Side-chain substitutions in a minibinder against Lactobacillus equicursoris Prp

The site on Prp, the ribosomal-processing cysteine protease of Lactobacillus equicursoris, poses a mixed chemical problem. A binder must cover nonpolar helical surface while accommodating the polar side chains and loop backbone around it, which are costly to bury without hydrogen-bond partners.

Target sequence: MIKVRMKKSKNKVVLQASGHAMQAPKGQDIVCAAFSILWQHTLYNCNDAEERQDGQVDRITIPLRTENNLALCRAFHRSVEVLAGQYPDNLEFDYEQE

Starting design, an 87-residue minibinder: HLRRYDFGGELTRREMREFIRNLAAVFMALVRGEPPEVVLAALDDMSRSSFEPRRDFARELADLLRRDPEEARRELVEFADDDFGPA

Backbone model:
Amino acid sequence: MIKVRMKKSKNKVVLQASGHAMQAPKGQDIVCAAFSILWQHTLYNCNDAEERQDGQVDRITIPLRTENNLALCRAFHRSVEVLAGQYPDNLEFDYEQE
Amino acid sequence: HLRRYDFGGELTRREMREFIRNLAAVFMALVRGEPPEVVLAALDDMSRSSFEPRRDFARELADLLRRDPEEARRELVEFADDDFGPA
């Protein structure tokens, strides 16, 4: 199971991801593939986004200084909700706003 | 087939951002169970890329989607896992 957490504060979003979807064997897992693409899209397209690995957890920190970043974070949120709704056994999503 | 396209070493950062954006749209259409014409429309932006191998990728994927949608889905997942994995 992929465990995804999105934590939004006034000035930033922190995305955290860990685990594996295990929907199908590697190379056949649409949940893993779709999530990886959403993760990379957000990382590459948000201004000043920074990724780091903290133990077994991957983390993207995204400053909310621009409308571009806010819009992309909202798009990630909507897309991950679709993924979690379609594949509840493979991806768990937790959202927290401060 | 799609796996022969390796863009990781050949794209600028801007081109990579555009490609990933296009892939995200395609994958989300597939996840939502959208009909093939919606998935094909998501490829339209990629088919107009100034970078020929990305246009070729889009054309090959579109042809495969029309001929064998389940094979297209499988090859696309393998492509993403090779170039952007693991999740």

All structures and outcomes here are computed predictions, not laboratory measurements.

The starting design uses two helices. Helix 1 runs from target Y44 and H41 across I37 to V82 and L83, while helix 4 covers target D29, I30, A33, I37 and Q40. Substitutions are always in the binder, and each trial is compared with the current lead, initially the starting design.

Trial 1. I20L, in helix 1, gives a much better predicted binder. Leucine lies against target Q40, H41 and Y44, just as isoleucine does, and binder R32 gains contact with target V82. Since the partners at position 20 are unchanged, the benefit may come from shape: leucine branches farther from the backbone and generally suits a helix better. This design becomes the current lead.

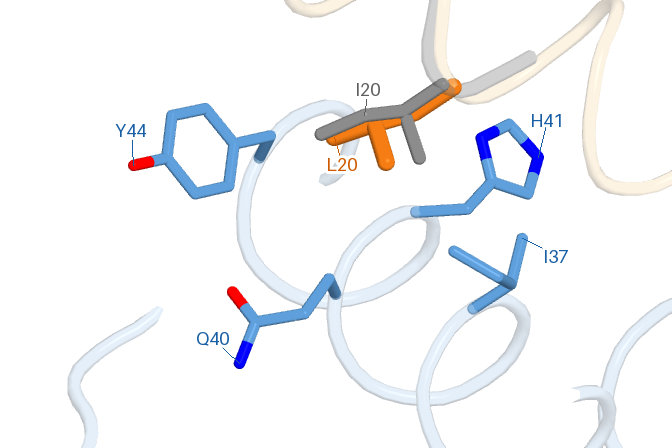
I20L beside target Q40, H41 and Y44, with the old side chain in gray, the new one in orange and target residues in blue. Throughout, dashed lines are the polar contacts of just the one model drawn; the text follows the consensus of the predictions, so the two can differ.

Trial 2. With L23Q in helix 1 and F84L in helix 4, the design is expected to be a far weaker binder. In the current lead both residues cover target I37, and F84 also reaches target Q40. The variant cannot be placed reliably on the target, so its contacts are unknown. Making one neighbor of I37 polar and the other smaller plausibly undermines this nonpolar patch, but the two effects cannot be separated. Neither substitution is kept.

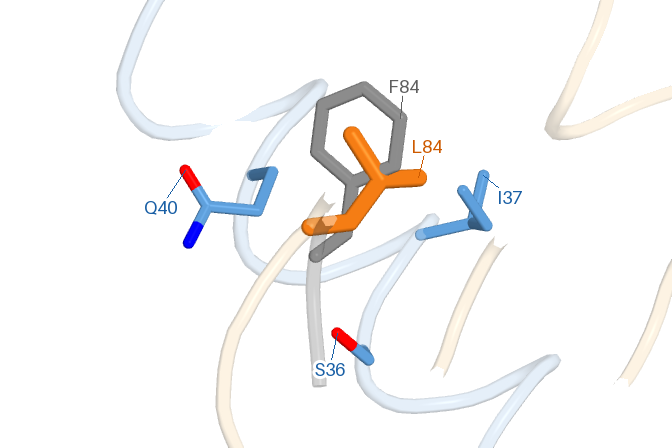
F84L near target S36, I37 and Q40.

Trial 3. R17A in helix 1 and D81Q in helix 4 yield a better predicted binder. Alanine gives up arginine's hydrogen bond to the backbone of target Y44 and its packing against N45, yet retains contact with Y44 and a backbone hydrogen bond to N45. D81 only grazes target K26, whereas the neutral Q81 rests on A33. Either substitution could be responsible, and both are carried forward.

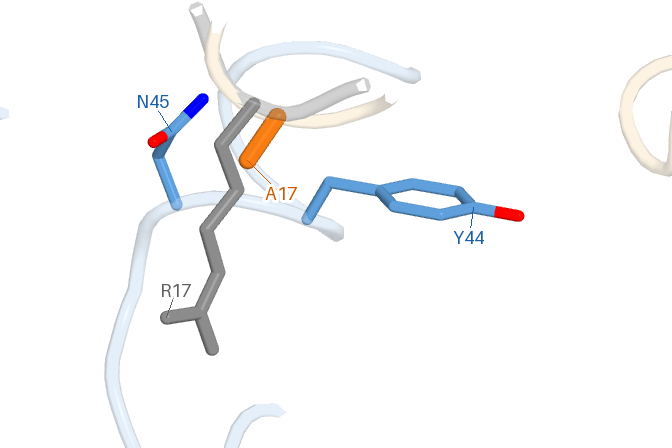
R17A beside target Y44 and N45.

Trial 4. L20I and L30H, both in helix 1, make a much poorer predicted binder. L20 sits against target Q40, H41 and Y44, while binder L30 has no consistent target contact. No dependable binding arrangement emerges for the variant. The result agrees with the preference for leucine in trial 1, although histidine may also disturb the binder's own packing. Both are discarded.

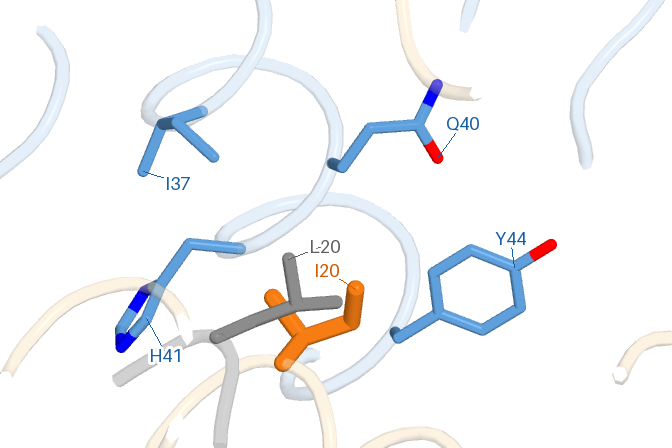
L20I among target I37, Q40, H41 and Y44.

Trial 5. R32N, in helix 1, leaves predicted binding about the same. Arginine and asparagine each only brush target V82 and Q86, suggesting that this peripheral position depends little on length or charge. The current lead keeps R32.

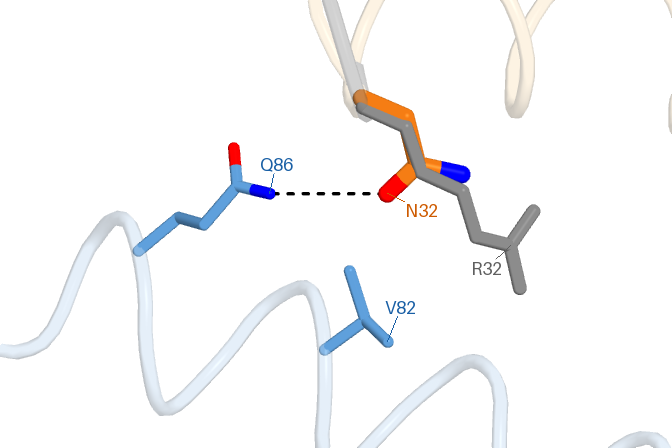
R32N near target V82 and Q86.

Trial 6. A design carrying R54I in helix 3 and V77I in helix 4 is expected to be a stronger binder. Position 54 has no persistent target contact with either residue. Valine at 77 meets target D29, I30 and A33, and isoleucine, one carbon larger, extends this to loop residues G27 and Q28. Wider coverage is a plausible explanation, though an indirect effect of R54I is also possible. Both enter the current lead.

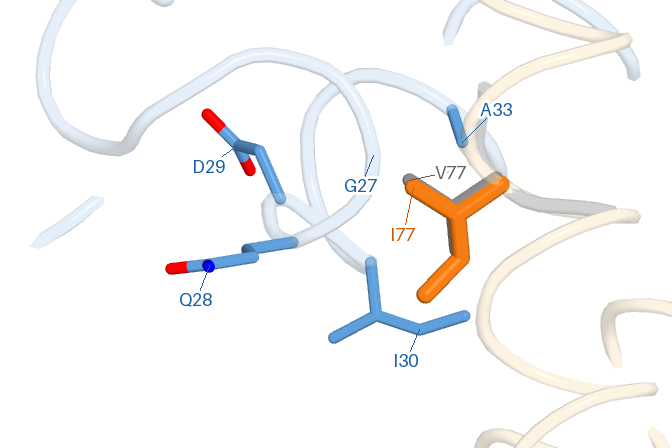
V77I beside target G27, Q28, D29, I30 and A33.

Trial 7. F27M, in helix 1, makes little difference to predicted binding. Methionine keeps phenylalanine's contacts with target A33, A34 and I37 but loses I30. Binder E78 and Q81 gain interactions with target G27 and D29, while I77 leaves G27. A flexible nonpolar chain seems an adequate replacement for the ring, but F27 stays.

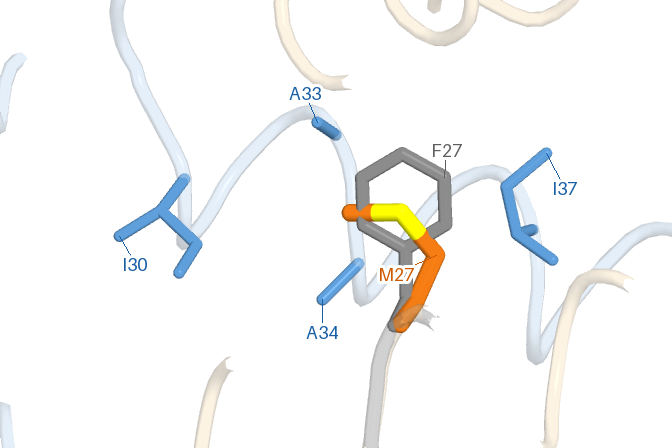
F27M near target I30, A33, A34 and I37.

Trial 8. G8R in a loop and Q81N in helix 4 produce a better predicted binder. Position 8 has no regular target contact before or after. Q81 touches target K26 and A33 and hydrogen-bonds to the G27 backbone; N81 touches G27 and A33 and hydrogen-bonds to the backbone of both D29 and A33. Binder E78 gains a backbone-to-backbone hydrogen bond with target G27, and P86 reaches target C32, while F27 loses target I30 and I77 loses G27. The shorter amide may fit the target backbone better, although its effect is not isolated from G8R. Both are retained.

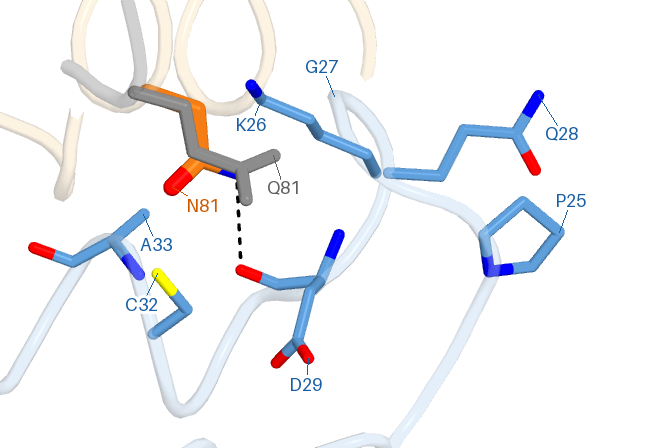
Q81N beside target K26, G27, D29 and A33.

Trial 9. S50E in a loop and A80I in helix 4 result in a poorer predicted binder. Position 50 makes no lasting target contact, and isoleucine at 80 meets the same target A33 and I37 as alanine. Helix 1 changes its contacts, however: binder L20 and A24 lose target H41, and F27 loses I37, while R13 and R21 gain hydrogen bonds to target A49 and N45. The added bulk may shift the binder on the target. The current lead is unchanged.

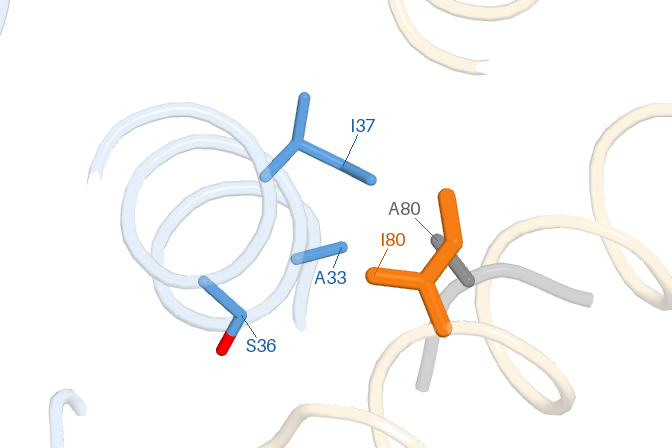
A80I near target A33, S36 and I37.

Trial 10. F27M, now tried on the updated lead, gives a comparable predicted binder. Both side chains cover target A33, A34 and I37, while binder I77, E78 and N81 rearrange their contacts with target K26 and G27. Aromaticity again appears unnecessary, and the substitution is not adopted.

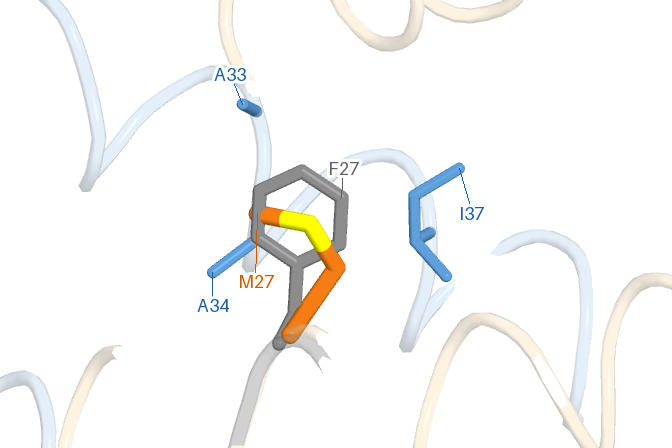
F27M beside target A33, A34 and I37.

Trial 11. When A25V accompanies F27M in helix 1, expected binding is essentially unchanged. Neither alanine nor valine at 25 engages the target consistently, and methionine preserves the contacts with target A33, A34 and I37. Valine seems tolerated away from the interface, but neither substitution is carried forward.

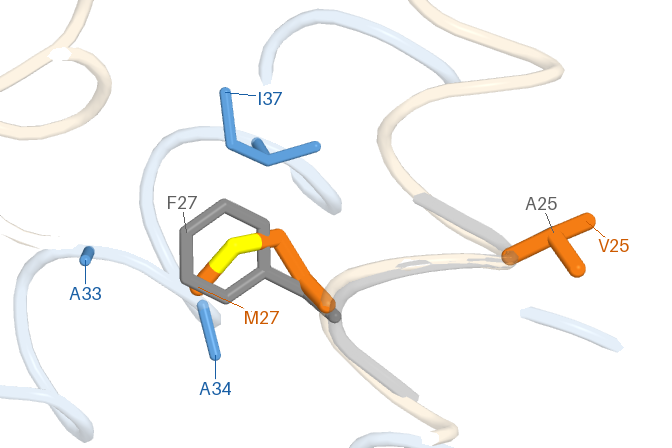
F27M and A25V, with target A33, A34 and I37.

Trial 12. With A17N and R21A in helix 1, the design is expected to be a weaker binder. Asparagine hydrogen-bonds to the backbone of target Y44 and contacts N45, but loses alanine's packing on Y44. R21 lies against target H41, which alanine scarcely reaches. Binder M16 also loses Y44, and R13 loses its hydrogen bond to the target L43 backbone. Reduced coverage of the two rings may outweigh the new polar contacts, though neither substitution is tested alone. Both are dropped.

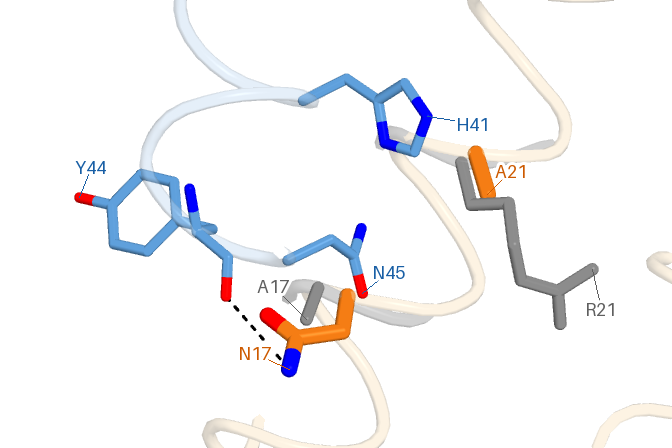
A17N and R21A near target H41, Y44 and N45.

Trial 13. A80I alone gives a poorer predicted binder. Position 80 still touches target A33 and I37, but binder A24 loses target H41, F27 loses I37 and M28 loses L38. As in trial 9, binder R13 and R21 gain hydrogen bonds, evidently without compensating. A80I is thus sufficient to lower predicted binding, probably because a larger side chain pries helix 1 from its usual seat. Alanine stays.

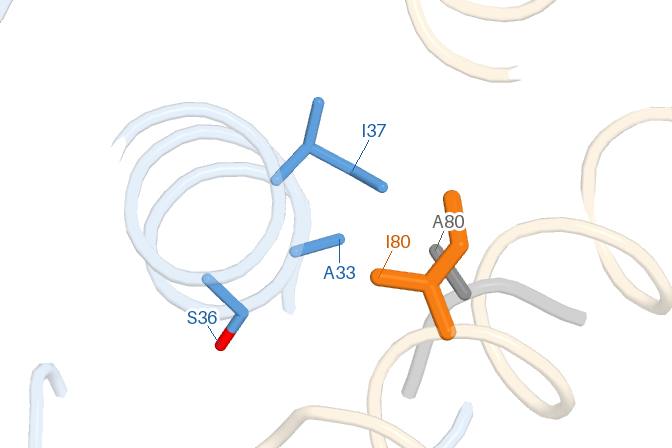
A80I beside target A33, S36 and I37.

Trial 14. F27L in helix 1 and I77V in helix 4 leave the design about level with the current lead in predicted binding. Leucine keeps target I37 but loses A33 and A34, and valine keeps target D29 and I30 but loses Q28. Binder M28 gains target L83. The lost contacts do not explain the even result, which cautions against crediting trial 6 to isoleucine 77 alone. Neither substitution is kept.

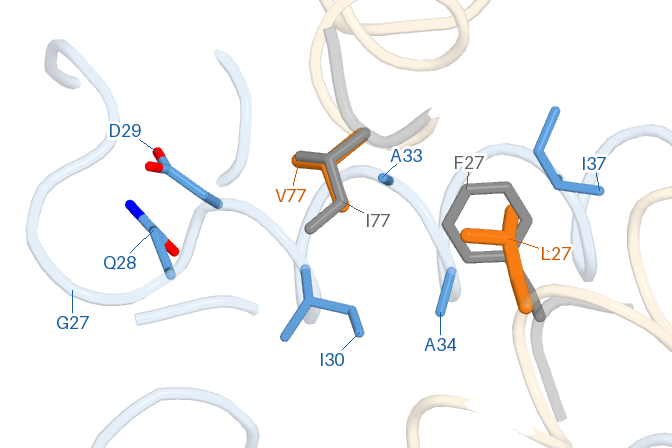
I77V and F27L near target Q28, D29, I30, A33, A34 and I37.

Trial 15. L20D in helix 1 with F84Y in helix 4 is expected to be a weaker binder. Aspartate touches only target H41, giving up Q40 and Y44. Tyrosine keeps target I37 and Q40 and adds S36, but the backbone hydrogen bond with Q40 disappears. Binder A80 loses target I37, and N81 shifts from target A33 toward the loop. A short, charged residue seems ill suited to leucine's place, although F84Y may contribute. The current lead stands.

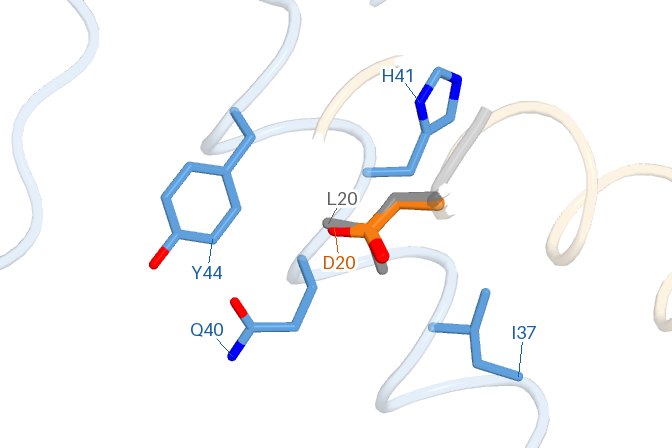
L20D among target I37, Q40, H41 and Y44.

Trial 16. L20Y in helix 1 and N81I in helix 4 make a poorer predicted binder. Tyrosine adds target I37 to leucine's partners Q40, H41 and Y44, while binder F84 loses Q40. Isoleucine contacts target D29 and A33, but its side chain cannot replace asparagine's hydrogen bonds, and the bond between binder E78 and target G27 also disappears. Crowding at 20, lost polar contacts at 81, or both could explain the outcome. Neither is retained.

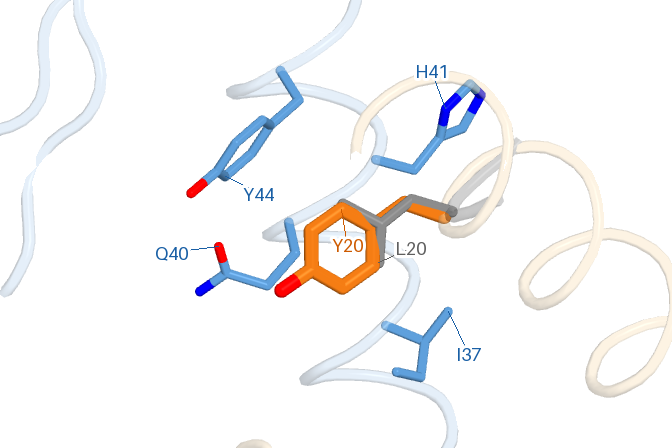
L20Y among target I37, Q40, H41 and Y44.

The best design overall is that of trial 8, which differs from the start by G8R, R17A, I20L, R54I, V77I and D81N. It is a much better predicted binder than the starting design, and its interface is modelled with confidence.

Final sequence: HLRRYDFRGELTRREMAEFLRNLAAVFMALVRGEPPEVVLAALDDMSRSSFEPIRDFARELADLLRRDPEEARRELIEFANDDFGPA

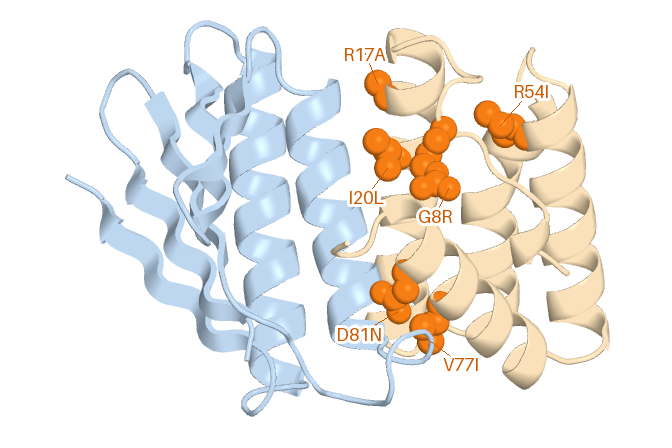
The final complex, with the target in pale blue, the binder in pale orange and side chains that differ from the start as orange spheres.

The predictions favor a closely fitted nonpolar core with polar contacts at its edge. The clearest preference is for leucine at binder position 20, against target Q40, H41 and Y44. Binder L23, F27, A80 and F84 surround target I37. Position 80 favors small alanine over isoleucine, whereas 27 tolerates methionine and, alongside I77V, leucine. Binder M28 and V31 extend the nonpolar surface toward target L38, V82 and L83, though neither is varied here. At the ends of the site, the favored design has A17 and R21 against target Y44 and H41, a branched nonpolar residue at 77 over target I30, and asparagine at 81 bonding to the target backbone.

The predictions argue most directly against isoleucine at 20 or 80. On the weaker evidence of paired substitutions, they also disfavor aspartate or tyrosine at 20, a polar or smaller covering for target I37 at 23 and 84, uncovering target H41 and Y44, and removing the amide at 81.